Biochemist: The target is the C-terminal domain of Campylobacter coli TonB: EFLKEIKSAIDEALIYPRQARKMRMSGEVLVEFTWTKEKKLENLKILKPSKYDFLNKSALETIRIASKKFPQYEKTFHIKIPLVYKLS

The starting design is a 65-residue minibinder: NSIVVEKKAKTEKEAEKIKAEVEKEIEELLKKYPGYERLQGHLFELTHGDKKIYVYIAHIVPKNN

A model of the two together, with the target as the first chain:
């Protein structure tokens, strides 16, 4: 289904940055964006940041990269999703 | 090769409940498939017009694939 493909694209793009992992940064970043029925990523922003700017920037980049693989859908959606950066 | 568990809700209160239900199902699946590991679940809040839905999706994947 549509959301399963979005999740897969995000999971594939979600790389825990080497610098963040080395410095043991962890947290959760709540992001918001619009995915249009014309296959455009719009209004990407952070609603609730983690305490690490590096993770916040990584979350935005993850969505930008993942959106290149997001599927087309018949409706435009506003989407909110937390991205989790957790040390093993 | 992944196994996906998802549930949908229309309110924030129900979204909290379905998240717990999906995570419980994931734990049961990990017992059934010891060669799999979980990926963290994601709670999507989707809005179209004045309609809003919440979807919690989690899945397990083979450890070496």
């Amino acid at each position: 289904e549509f959301l399963k493909e979005i999740k897969s694209a995000i999971d594939e793009a979600l790389i825990y940055p080497r610098q963040a992992r080395k410095m043991r940064m962890s947290g959760e970043v709540l992001v918001e964006f619009t995915w249009t029925k014309e296959k455009k990523l719009e209004n990407l922003k952070i609603l609730k940041p983690s305490k690490y700017d590096f993770l916040n920037k990584s979350a935005l980049e993850t969505i930008r990269i993942a959106s290149k693989k997001f599927p087309q859908y018949e409706k435009t959606f506003h989407i909110k999703i937390p991205l989790v950066y957790k040390l093993s | 090769n992944s196994i996906v568990v998802e549930k949908k809700a229309k309110t924030e209160k129900e979204a909290e409940k379905i998240k717990a239900e999906v995570e419980k199902e994931i734990e049961e699946l990990l017992k059934k498939y010891p060669g799999y590991e979980r990926l963290q679940g994601h709670l999507f809040e989707l809005t179209h017009g004045d309609k809003k839905i919440y979807v919690y999706i989690a899945h397990i994947v083979p450890k070496n694939n």

How does it sit?

Structural biologist: Its third strand pairs with a target strand, binder Glu45 and Thr47 making backbone hydrogen bonds to TonB's Lys80 and His78. Binder Phe44, Leu46, Val55 and Ile57 gather around Leu3 on a target helix. All structures and binding effects here are computed, not measured.

Biochemist: Taking that design as the incumbent, is glutamine in place of binder Ile57 worth it? The isoleucine, on strand four, touches TonB's Leu3 and Lys7.

Structural biologist: No, binding is predicted to fall sharply. No reliable pose emerges, so I can only infer that this spot needs a hydrophobic side chain.

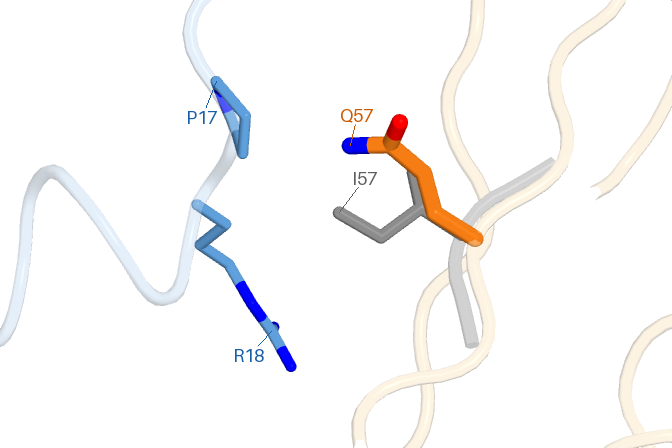
Glutamine (orange) in place of binder Ile57 (gray), with target Pro17 and Arg18 (blue) and the old binder overlaid on the new pose. Each close-up shows one of several predicted models, with close polar atoms joined by dashes; the text follows the consensus of the predictions, so the two can differ.

Biochemist: Binder Phe44 lies against TonB's Leu3, Ile6, Lys7 and Ile81. Methionine in its place: good idea or bad?

Structural biologist: Bad idea; predicted binding drops. Methionine keeps only target Ile81, and binder Gln40 and His48 lose hydrogen bonds. The broad ring probably bridges TonB's helix and strand better than a flexible chain.

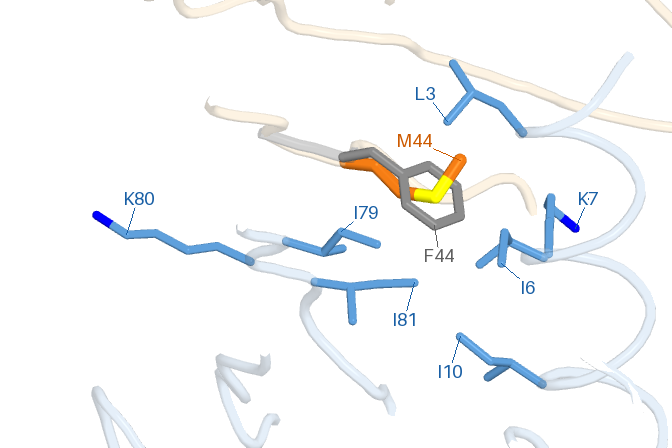
Methionine in place of binder Phe44, with target residues including Leu3, Ile6, Lys7 and Ile81.

Biochemist: Binder Glu45 forms a salt bridge with TonB's Lys80. Does a mutant with methionine in its place outperform the incumbent?

Structural biologist: No, it is predicted to underperform. Backbone pairing and packing with that lysine survive, but the salt bridge goes, a likely cause. Binder Leu46 also loses target Phe77.

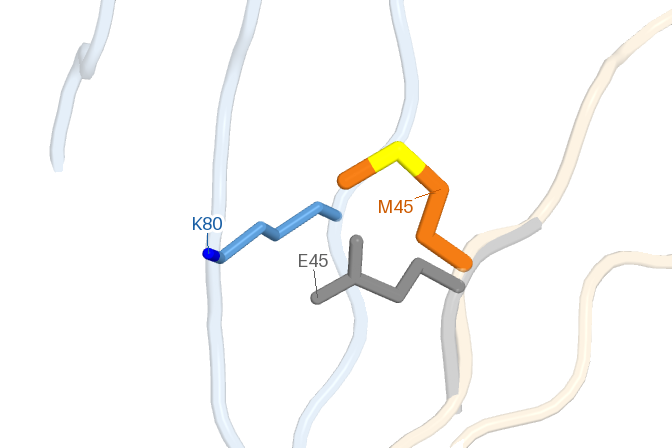
Methionine in place of binder Glu45, with target Lys80.

Biochemist: Suppose glycine goes in place of Ala15, in the binder's helix, with no steady target contact. What happens?

Structural biologist: Predicted binding decreases. Glycine makes no steady contact either; binder Val4 loses target Lys4, while binder Gln40 gains target Leu83. That explains little, though glycine may destabilize the helix.

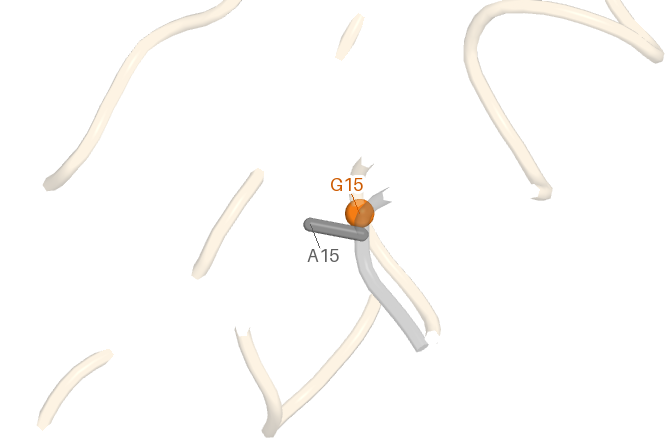
Glycine in place of binder Ala15, with no target residue nearby.

Biochemist: Take phenylalanine in place of binder His42, glycine in place of Ala58 and asparagine in place of His59. His42, on strand three, touches TonB's Lys7 and Ile81 and hydrogen-bonds to its Asp11 and Pro82 backbone. On strand four, Ala58 grazes target Lys7, while His59 packs against and hydrogen-bonds to it. Is this mutant worse?

Structural biologist: No, it is predicted to bind better and becomes the incumbent. Phe42 nestles against TonB's Lys7, Ile10, Ile81 and Leu83, Asn59 keeps the hydrogen bond, and Gly58 has no steady contact. The ring plausibly suits that hydrophobic patch, but the credit cannot be divided.

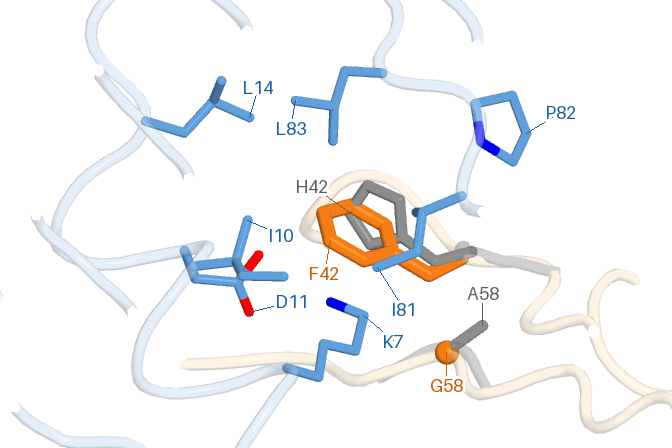
Phenylalanine and glycine in place of binder His42 and Ala58, with target residues including Lys7, Ile10, Ile81 and Leu83.

Biochemist: Is glutamine in place of binder Thr47, the backbone partner of TonB's His78, worthwhile?

Structural biologist: Probably not; the prediction leans toward weaker binding. The pairing persists, but binder Leu46 loses target Phe77. Branched threonine may hold the strand better.

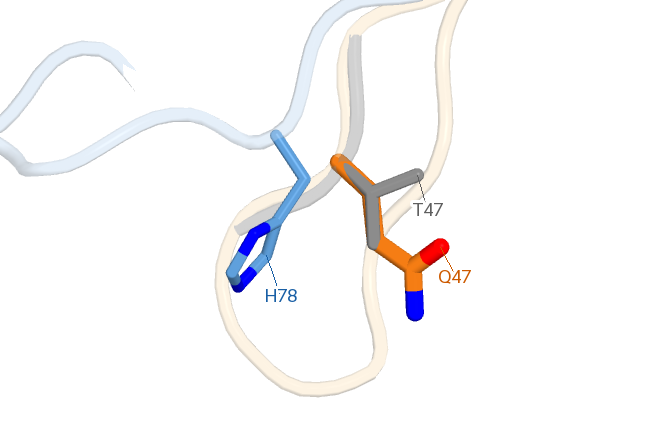
Glutamine in place of binder Thr47, with target His78.

Biochemist: Binder Glu6, on strand one, sits near TonB's Glu1, and binder Ile53, on strand four, has no steady contact. Lysine in place of Glu6 and threonine in place of Ile53: good idea or bad?

Structural biologist: Good idea; predicted affinity rises, and both are kept. Lys6 only brushes target Glu1, and Thr53 makes no lasting contact. Relief of charge repulsion is plausible, though neither change is isolated.

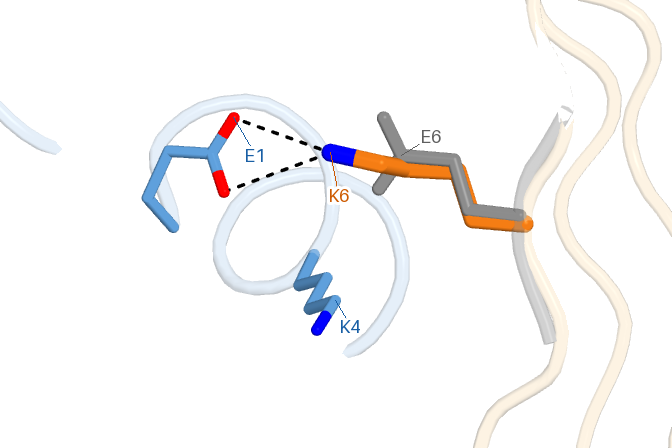
Lysine in place of binder Glu6, with target Glu1 and Lys4.

Biochemist: Binder Glu37, on strand two, has no steady target contact. Does arginine in its place beat the incumbent?

Structural biologist: Yes, it is predicted to, and it carries forward. Arginine finds no steady partner either, so contacts don't explain the gain.

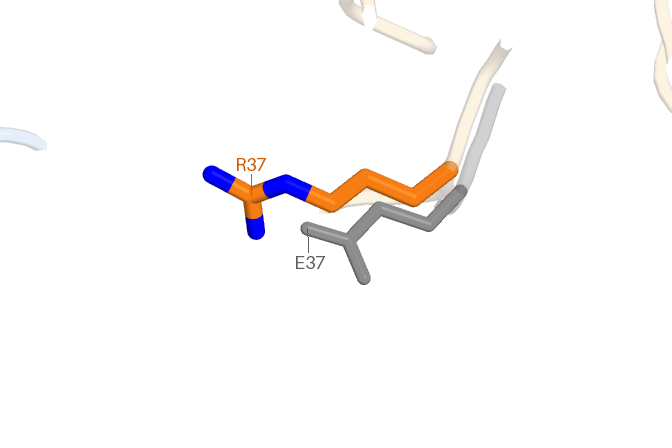
Arginine in place of binder Glu37, with no target residue nearby.

Biochemist: Binder Phe42 now also reaches TonB's Leu14, while binder Leu43 skims target Lys80, Ile81 and Pro82. What happens with glutamate in place of Phe42 and tyrosine in place of Leu43?

Structural biologist: Predicted binding decreases greatly, leaving no trustworthy pose. A charge in the hydrophobic patch is a likely problem, but tyrosine may contribute.

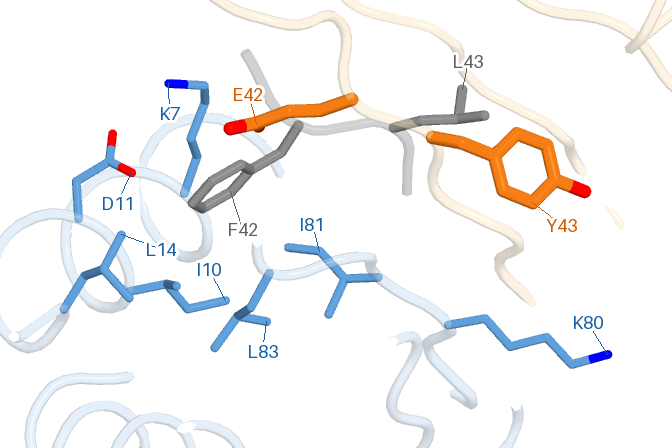
Glutamate and tyrosine in place of binder Phe42 and Leu43, with target residues including Ile10, Leu14, Ile81 and Leu83.

Biochemist: Is the binder worse with aspartate in place of Glu45, the salt-bridge partner of TonB's Lys80?

Structural biologist: Yes, it is expected to bind worse. Pairing and packing remain, but the bridge disappears despite the retained charge, suggesting aspartate is too short. Nearby contacts shift too, with binder Leu46 losing target Phe77.

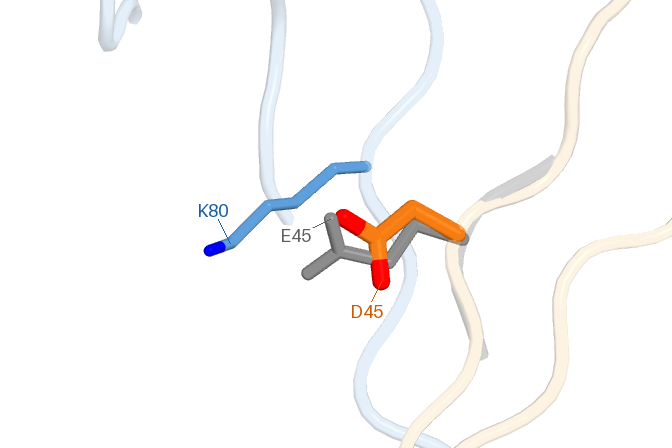
Aspartate in place of binder Glu45, with target Lys80.

Biochemist: Consider tyrosine in place of binder Glu45 and glutamate in place of Ile57. The former meets TonB's Lys80, the latter its Leu3 and Lys7. Worth it?

Structural biologist: No, a large fall is predicted, and the pose is uncertain. Losing the salt bridge and putting a charge against target Leu3 could both hurt.

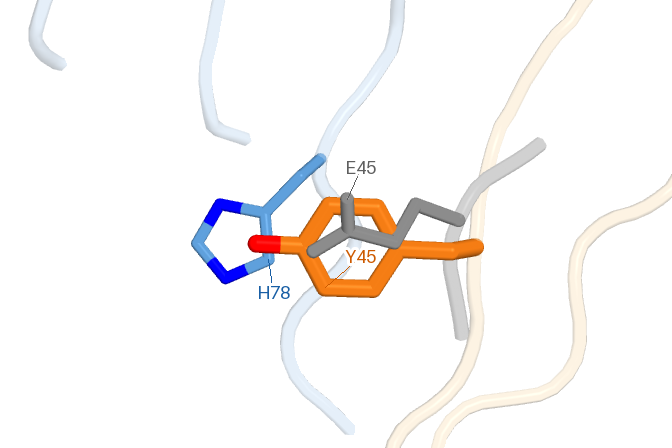
Tyrosine in place of binder Glu45, with target His78 and the old binder overlaid on the new pose.

Biochemist: Binder His48, on strand three, touches TonB's Lys75 and Phe77 and hydrogen-bonds to its Thr76 backbone. Proline in its place: good or bad?

Structural biologist: Bad; modelled binding drops steeply. Proline trades those contacts for packing against target His78, and binder Leu46 loses target Phe77. Proline cannot donate a hydrogen bond and probably distorts the strand.

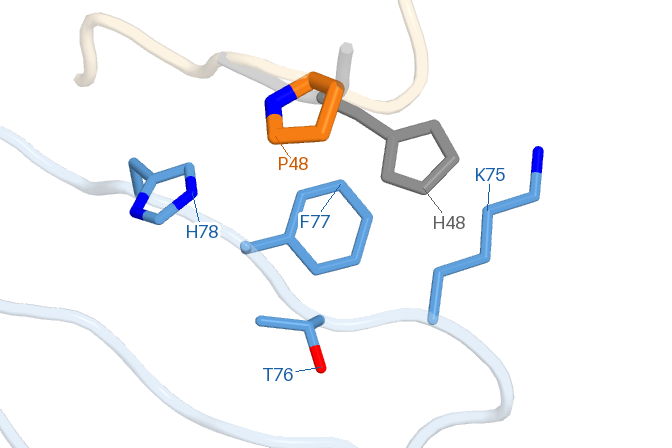
Proline in place of binder His48, with target Lys75, Thr76, Phe77 and His78.

Biochemist: Does valine in place of binder Glu45, opposite TonB's Lys80, outperform the incumbent?

Structural biologist: No, its predicted binding is weaker. It keeps pairing and packing; binder Thr47 gains packing against target His78, while binder Leu46 loses target Phe77. Valine suits strands, but that apparently cannot replace the salt bridge.

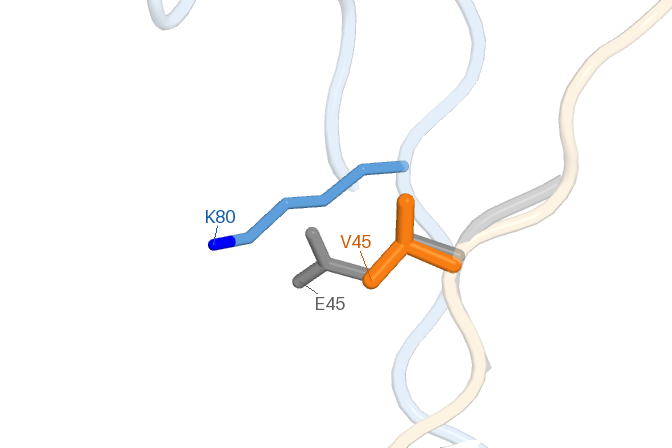
Valine in place of binder Glu45, with target Lys80.

Biochemist: What happens with glycine in place of binder Ala15 and histidine in place of Phe42? The alanine lies off the interface; the phenylalanine touches TonB's Lys7, Ile10, Leu14, Ile81 and Leu83.

Structural biologist: Predicted binding stays about level, and the incumbent remains. Gly15 has no steady contact, while His42 touches target Lys7 and Ile81 and hydrogen-bonds to that lysine. The bond may offset lost packing, but contacts don't explain why glycine now seems tolerated. This cautions against crediting Phe42 alone for the earlier gain.

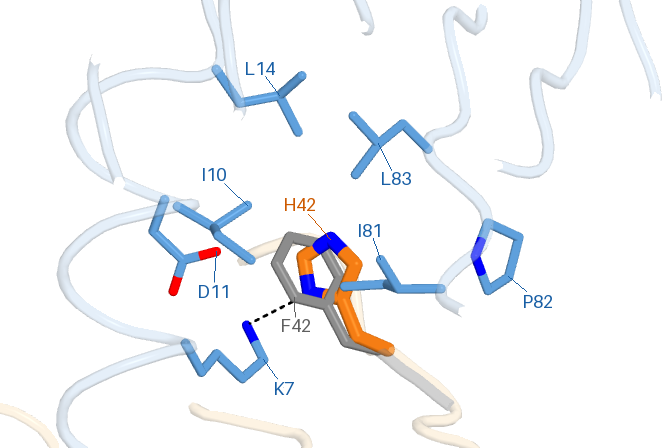
Histidine in place of binder Phe42, with target residues including Lys7, Ile10, Asp11 and Ile81.

Biochemist: Which design is best overall?

Structural biologist: The incumbent, with a confidently modelled interface and far better predicted binding than the start: NSIVVKKKAKTEKEAEKIKAEVEKEIEELLKKYPGYRRLQGFLFELTHGDKKTYVYIGNIVPKNN

It carries Lys6, Arg37, Phe42, Thr53, Gly58 and Asn59.

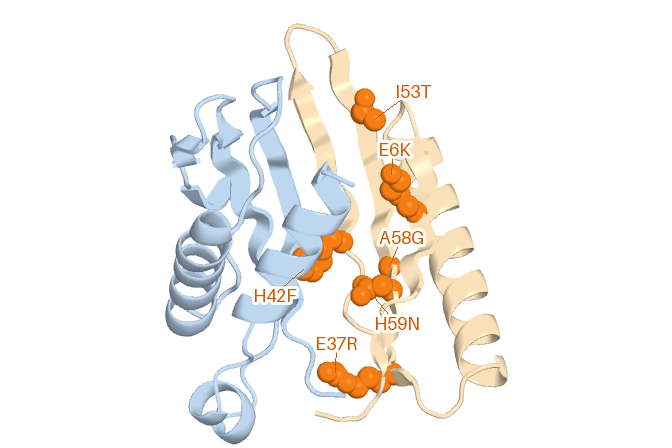
The final complex, with the target pale blue, the binder pale orange and side chains differing from the start as orange spheres.

Biochemist: So what does TonB want from a binder?

Structural biologist: The predictions favor a strand paired through binder positions 45 and 47. Glutamate at 45 reaches target Lys80 with a salt bridge that aspartate, methionine and valine lack. Threonine is probably preferable to glutamine at 47, and histidine at 48 holds the adjoining target loop.

They also favor a hydrophobic face of binder Phe44, Leu46, Val55 and Ile57 against TonB's helix, though 46 and 55 are never varied. A ring suits binder position 42, with phenylalanine covering more surface and histidine apparently workable. Binder Gln40 and Asn59 add hydrogen bonds to target Lys7. Arginine is favored at binder position 37 for unclear reasons, and removing the negative charge at 6 may help.

On the binder, the predictions argue against polar residues at 57, methionine at 44, proline at 48, probably glutamate at 42 and, less consistently, glycine at 15.